# Shaping a minibinder against ribosomal RNA large subunit methyltransferase J

The surface we are covering belongs to ribosomal RNA large subunit methyltransferase J. It brings together short strands, neighbouring helices and loops, and it mixes aromatic rings with charged side chains. Our binder has 71 residues and lays its first helix across this patch.

Target sequence: MLSYRHSYHAGNHADVLKHIVLTLCIESLKEKEKPFLYLDTHSGAGRYLLRSEHAEKTGEYLSGINLLWQQSNIPELINTYISVLKRYNPFDELKYYPGSPLIAKQLLREQDKLNLTELHPTDYPLLKQEFSKDKRTKVLREDGFAQLKSKLPPQSRRGIVLIDPSYEMKDDYQKIPIVLLEAYKRFATGVYLIWYPVVSRTQTQKMINNIVSLGIKRISQFELAIKPDNNQKGLTASGMIVINPPWKLHEQMHTILPWLKTTLDVEKTGNFIIRELVSE

Starting binder: MRRRKLNPEQEEIAEKNLALDIRHAFKEYFGGLLDEEQFEKALEKIKRDYDNPELFERVYARVAPEMIALQ

Predicted starting complex, target first:
């Protein structure tokens, strides 16, 4: 069993988009001293090795974070994301990638809390070890979708909820609108981040349409494509659906998403989307 | 530059990074991607890259039994 397939995808263009949006949302909530909860439904192992397949140096990070790592002039809004990655790569070579839980760990304050779920028998123990001395964090071996019912609203009534399933099971597309509505009914003021891949544009668009139809206000879409749809080589596009986006997020993404597209879309065949799906 | 002094938080991160490298080498060895000689060379490369033999031996002593038990 080769149990490091997550490392193969770590730091790809989708992770770059996902984690930049995450850092912008975290930093926005930190503008107020009151605590907030970070809840991660599909946390993963926490830390990933970017090098080196047994004989290959073709990891997806080479067309993702590695392209940013080589830049001498990074937009200021991306500096928080890059600085976290530098903490995990103290010898300057890009070898390790922090997943969403470790990014949150580095950015959240002493008063903030983390609730992390991971069901995978290999990833859960690794994740738990990453947080064994972090008093702010609960790591549970449970179904992350079920966690949305029991952990919301947080006592602080402020929080970020990341919904980032593997999409290996196609019922994830159908479950997400359902669990999202249930979570929103419990915690309507939360910032919800829903990551999605574009493997089938039709399937992704159907899920987005279902989310838009829930009666929830303030929904935004940020998508990055580095290749046209229907390309058979890996993931061509991904995006973030954001419910209750922090008030600066649209302006921030208008500033940085074109730069990300230019930097990551080396073949100049991609595109990006910044869209308000549902207004206030 | 490359080997600048690390504060305690940076040292903890480096220790966990080293553990990840060693686990990866074990996974490749148990998965059949590396034979025994290739595995030993991989461990020696990790040890050289970190340039801290005491840290390497301490982390290896912790990680190796865990990986063998999971085999």
């Amino acid at each position: 069993m080769l149990s490091y397939r997550h490392s193969y995808h770590a730091g790809n263009h989708a992770d770059v988009l996902k984690h930049i949006v995450l850092t912008l949302c975290i930093e926005s909530l930190k503008e107020k001293e009151k605590p907030f909860l970070y809840l991660d439904t599909h946390s993963g192992a926490g830390r990933y090795l970017l090098r080196s397949e047994h004989a290959e140096k073709t990891g997806e990070y080479l067309s993702g974070i590695n392209l940013l790592w080589q830049q001498s002039n990074i937009p200021e809004l991306i500096n928080t994301y890059i600085s976290v990655l530098k903490r995990y790569n103290p010898f300057d070579e890009l070898k390790y990638y922090p997943g969403s839980p470790l990014i949150a760990k580095q950015l959240l304050r002493e008063q903030d809390k983390l609730n992390l779920t991971e069901l995978h028998p290999t990833d859960y123990p690794l994740l738990k070890q990453e947080f064994s001395k972090d008093k702010r964090t609960k790591v549970l071996r449970e179904d992350g979708f079920a966690q949305l019912k029991s952990k919301l609203p947080p006592q602080s009534r402020r929080g970020i909820v990341l919904i980032d399933p593997s999409y290996e099971m196609k019922d994830d597309y159908q479950k997400i609108p359902i669990v999202l509505l249930e979570a929103y009914k419990r915690f309507a003021t939360g910032v919800y981040l829903i990551w999605y891949p574009v493997v089938s544009r039709t399937q992704t668009q159907k899920m987005i349409n279902n989310i838009v139809s829930l009666g929830i206000k303030r929904i935004s879409q940020f998508e990055l494509a580095i290749k046209p749809d229907n390309n058979q080589k890996g993931l061509t596009a991904s995006g973030m659906i954001v419910i209750n986006p922090p008030w600066k997020l649209h302006e921030q993404m208008h500033t940085i998403l074109p730069w990300l597209k230019t930097t990551l879309d080396v073949e100049k065949t991609g595109n990006f989307i910044i869209r308000e799906l549902v207004s206030e | 530059m490359r080997r600048r002094k690390l504060n305690p938080e940076q040292e903890e991160i480096a220790e966990k990074n080293l553990a990840l490298d060693i686990r990866h080498a074990f996974k490749e060895y148990f998965g059949g991607l590396l034979d025994e000689e290739q595995f030993e060379k991989a461990l020696e490369k990790i040890k050289r890259d970190y340039d801290n033999p005491e840290l390497f031996e301490r982390v290896y002593a912790r990680v190796a039994p865990e990986m063998i038990a999971l085999q």

All structures and binding outcomes here are computational estimates, and none has been measured. At each step we mutate the baseline, the best design so far, and compare the result with it.

## L20R and L33M

We begin with L20R and L33M, and predicted affinity decreases sharply. In the baseline, binder Leu20 rests on the target's Arg47, Tyr48 and Leu49, while binder Leu33, in a loop, only grazes the target. The variant cannot be placed with confidence. A positive charge beside the target's Arg47 is a plausible culprit, but the two mutations are not separated. We discard both.

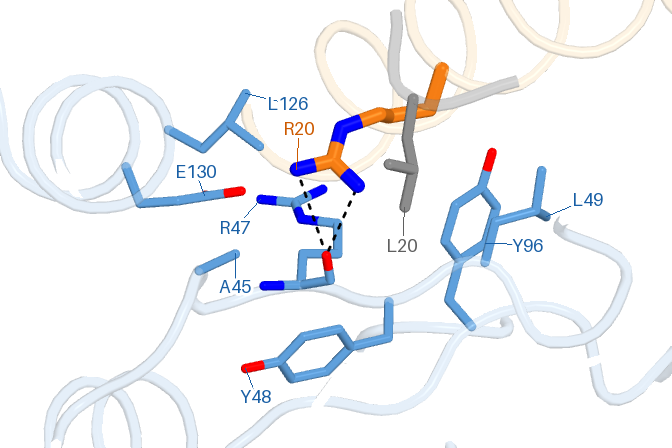
L20R beside target Arg47, Tyr48 and Leu49, with the old side chain gray, the new one orange and target residues blue. Here and below, any dashes link polar atoms that lie close in one sampled model; a bond that most other predictions lack is treated as absent in the text.

## L20I

With L20I alone, predicted affinity falls a long way. Binder Ile20 keeps the target's Arg47 and Leu49, but trades Tyr48 for Tyr4 and Tyr96. Nearby, binder Arg23 loses its hydrogen bond to target Gln129. Isoleucine branches closer to the backbone than leucine, so shape probably matters here as well as hydrophobicity. Leucine stays.

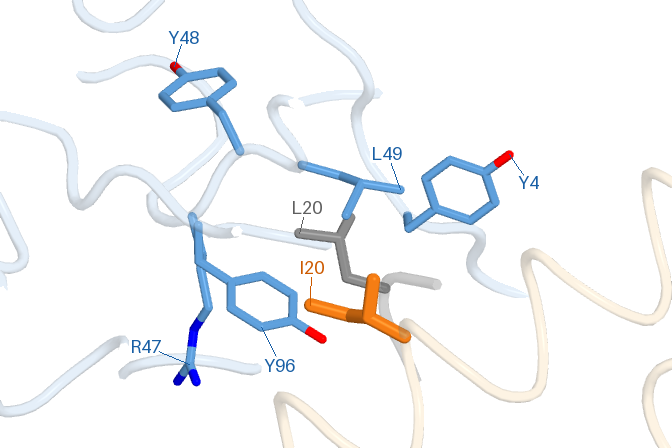
L20I among target Tyr4, Arg47, Tyr48, Leu49 and Tyr96.

## R4Y and K27L

R4Y with K27L leaves predicted affinity essentially unchanged. Near the binder's N-terminus, Arg4 brushes target Pro90, and tyrosine finds no lasting partner. On the first helix, position 27 shifts from the target's Tyr4 to its Leu2. This looks like an even trade, and we keep neither mutation.

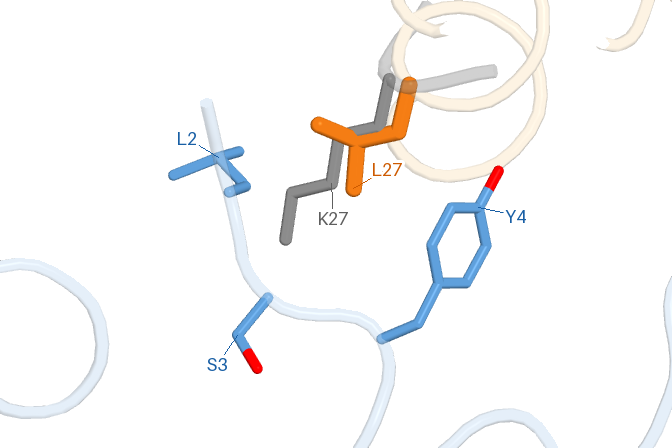
K27L near target Leu2, Ser3 and Tyr4.

## N17I and Y50M

Next come N17I and Y50M, which bring a steep decrease in predicted affinity. Binder Asn17, on the first helix, hydrogen-bonds to the target's Arg47 and Tyr88 backbone and lies against Tyr96. Binder Tyr50, on the second helix, hydrogen-bonds to that same Tyr96. Neither replacement side chain can make those bonds, and no reliable complex emerges. Either could be responsible, and both are dropped.

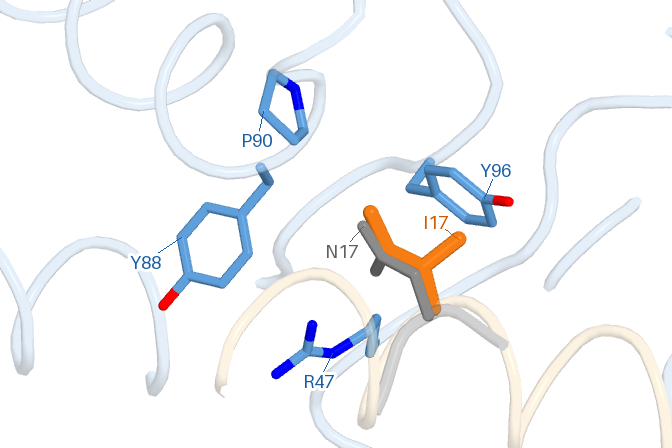
N17I laid onto the baseline pose, near target Arg47, Tyr88 and Tyr96.

## R2I and N17E

For R2I with N17E, predicted affinity drops heavily. The binder's position in the complex becomes uncertain. Its Arg2 has no stable contact to lose, so suspicion falls on position 17. Glutamate might seem suited to the target's Arg47, but it is longer than asparagine and cannot donate a hydrogen bond to a backbone carbonyl. The baseline stands.

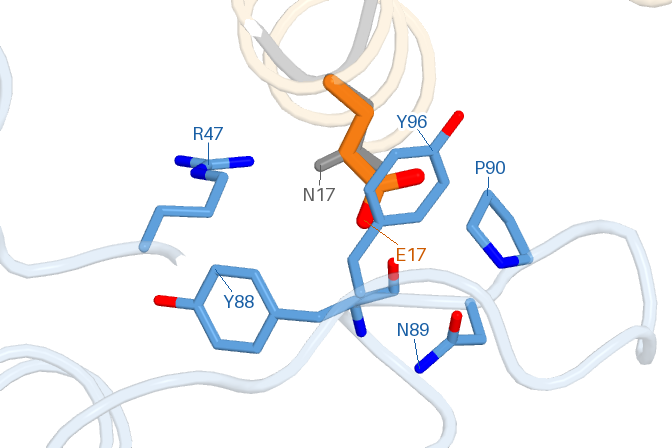
N17E laid onto the baseline pose, near target Arg47, Tyr88 and Tyr96.

## Y50F

Now we try Y50F, and predicted affinity increases. Removing the hydroxyl costs the binder a hydrogen bond to target Tyr96, which the ring now only skims. The contacts do not explain the gain, though a hydroxyl may cost more to strip of water than its bond repays. Phe50 joins the baseline.

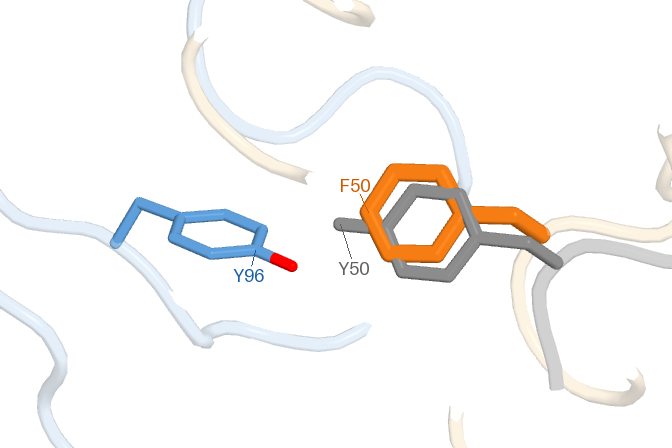
Y50F beside target Tyr96.

## K16R

K16R decreases predicted affinity. Binder Lys16 lies against the target's Arg47 and Glu130, close to the positive Lys105, and hydrogen-bonds to the backbone of Gln129 and Glu130. Arginine loses the Glu130 bond and brings its charge near Arg47. Repulsion may add to that loss, so we keep lysine.

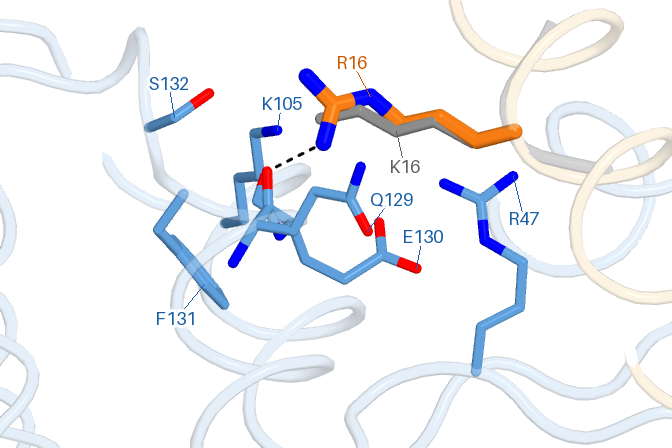
K16R among target Arg47, Lys105, Gln129 and Glu130.

## R3Q

Predicted affinity holds about level with R3Q. In the binder's opening loop, Arg3 makes only glancing contact with target Phe91, and glutamine makes none that persists. This position seems to contribute little, and the mutation is not carried forward.

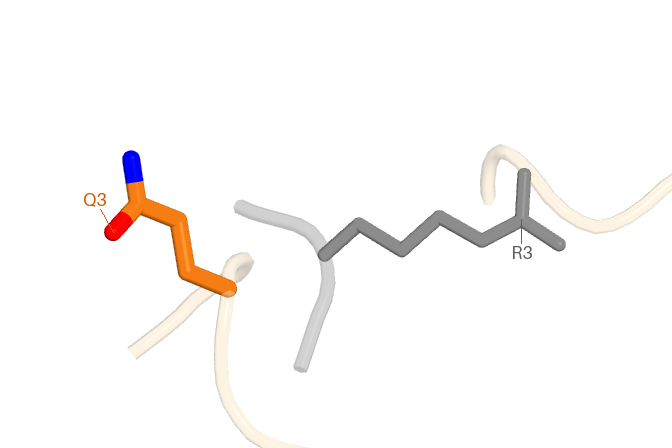
R3Q with the old binder laid onto the new pose, and no target residue close enough to draw.

## R2V and R23L

Pairing R2V with R23L lowers predicted affinity. Binder position 2 gives up just a faint touch on target Phe91. Binder Arg23, however, lies on the target's Leu126 and hydrogen-bonds to Gln129, and the shorter, nonpolar leucine holds on to neither. That is the likelier cause, although it is not isolated. Both arginines remain.

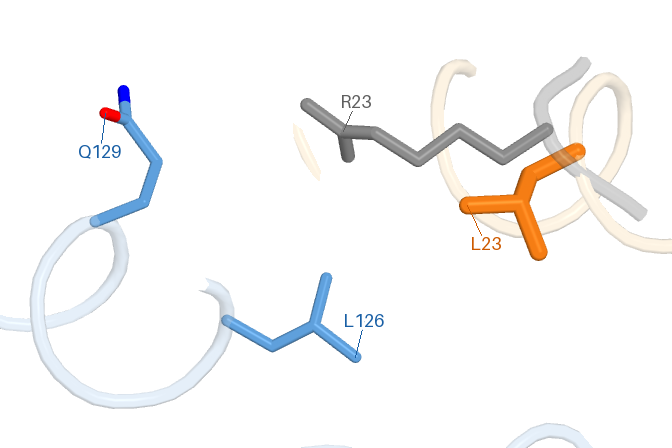
R23L near target Leu126 and Gln129.

## N17V

N17V on its own produces a large decrease in predicted affinity. Valine is close to asparagine in size, but its side chain cannot hydrogen-bond to the target's Arg47 or Tyr88 backbone, and the model finds no convincing binding mode. This time the loss belongs to binder position 17 alone, and we retain asparagine.

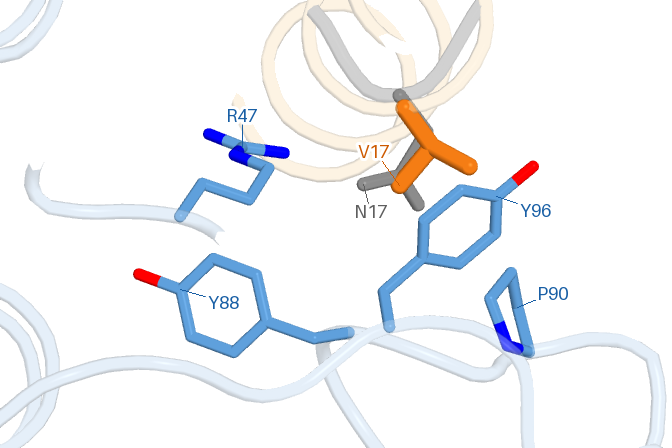
N17V laid onto the baseline pose, near target Arg47, Tyr88 and Tyr96.

## N17Q

With N17Q, predicted affinity decreases steeply. Glutamine still bonds to the target's Tyr88 backbone and touches Arg47 and Tyr96. But the hydrogen bond to Arg47 disappears, as does the one Arg47 makes with the backbone of binder Ile13. Taken together, the replacements suggest that this site needs both an amide and asparagine's exact reach. Asn17 stays.

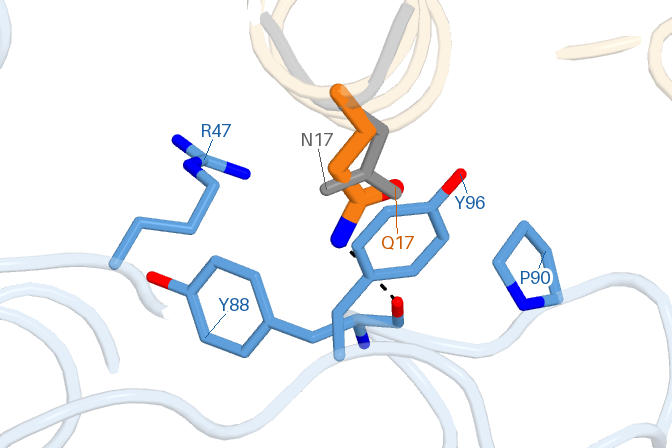
N17Q among target Arg47, Tyr88, Pro90 and Tyr96.

## K16M and E28D

We combine K16M with E28D, and predicted affinity rises. Binder Met16 gives up lysine's backbone hydrogen bonds, but lies along the target's Arg47, Gln129 and Glu130 without bringing a positive charge near Lys105. Further along the helix, Glu28 has no steady partner in the baseline, whereas the shorter Asp28 forms a salt bridge with target Arg51. Either change could help, and both enter the baseline.

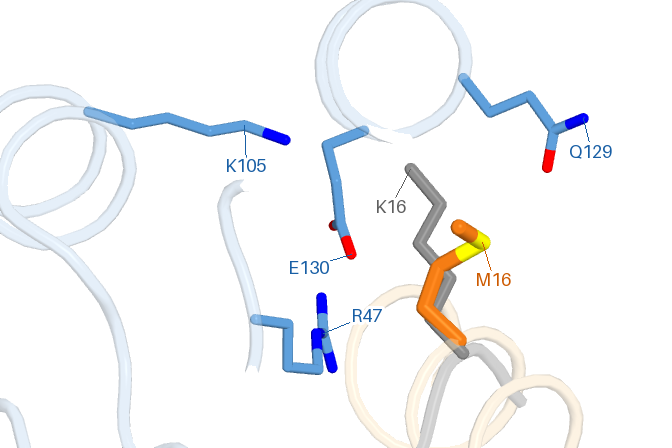
K16M among target Arg47, Lys105, Gln129 and Glu130.

## A14V and K27Q

A14V together with K27Q increases predicted affinity. Binder Ala14 makes no lasting contact, while the larger valine reaches target Phe91, as binder Phe50 now does too. Binder Lys27 only brushes target Ser3, whereas glutamine settles against Leu2 and Tyr4, with a backbone hydrogen bond to Tyr4. Coverage seems to improve at both spots, and we keep the pair without dividing the credit.

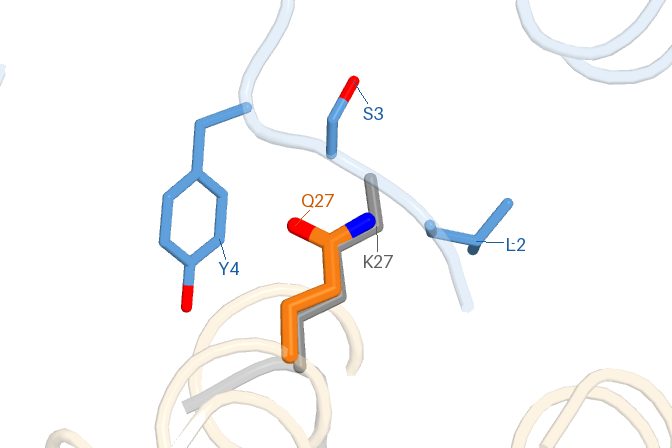
K27Q beside target Leu2, Ser3 and Tyr4.

## H24T

H24T makes little difference to predicted affinity. Binder His24 sits against the target's Tyr4, Leu49 and Arg51. The smaller threonine keeps Leu49 and Arg51 but lets go of Tyr4, and binder Asp28 loses a hydrogen bond to that tyrosine. These contacts appear dispensable here, but with nothing gained we keep histidine.

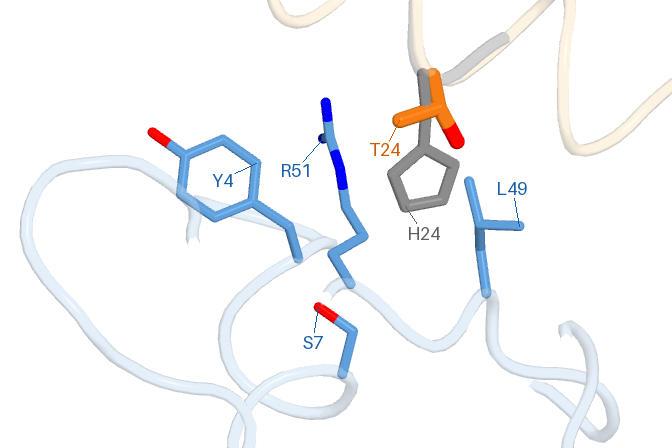
H24T near target Tyr4, Leu49 and Arg51.

## N17V and H24F

When N17V accompanies H24F, predicted affinity plunges. No dependable pose remains to show whether phenylalanine could take over histidine's place against target Tyr4, Leu49 and Arg51. Since N17V alone has a similar effect, we learn little about H24F. Neither is kept.

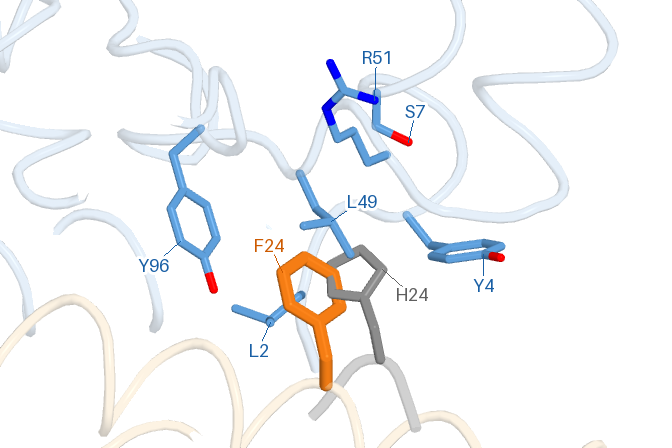
H24F laid onto the baseline pose, near target Tyr4, Leu49 and Arg51.

## The resulting design

Our best design carries A14V, K16M, K27Q, E28D and Y50F. Its interface is modelled with confidence, and its predicted affinity is far higher than at the start.

Final binder: MRRRKLNPEQEEIVEMNLALDIRHAFQDYFGGLLDEEQFEKALEKIKRDFDNPELFERVYARVAPEMIALQ

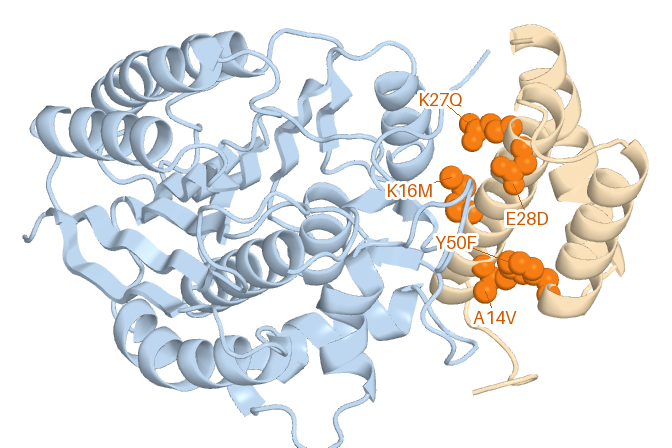
The whole final complex, with the target pale blue, the binder pale orange and the changed side chains as orange spheres.

## What this target wants

At the centre, the predictions favor binder Asn17, bonding to the target's Arg47 and Tyr88 backbone, and binder Leu20, resting on Arg47, Tyr48, Leu49 and Tyr96. Binder Ile13 against target Arg87 and Tyr88, and Asp21 paired with target Lys95, also support the modelled interface, though neither is varied here.

Around that core, they favor hydrophobic Val14 and Phe50 facing target Phe91, uncharged Met16 beside target Arg47, and a long, polar Arg23 reaching target Gln129. Toward the helix's far end, they favor Gln27 against target Leu2 and Tyr4, and a short acid, Asp28, at target Arg51. Apart from Phe50, these preferences rest on paired mutations. Binder position 24 tolerates threonine, and the opening loop seems to matter little.

The predictions argue against replacing Asn17 or Leu20, even with close relatives, and against crowding the target's Arg47 with more positive charge.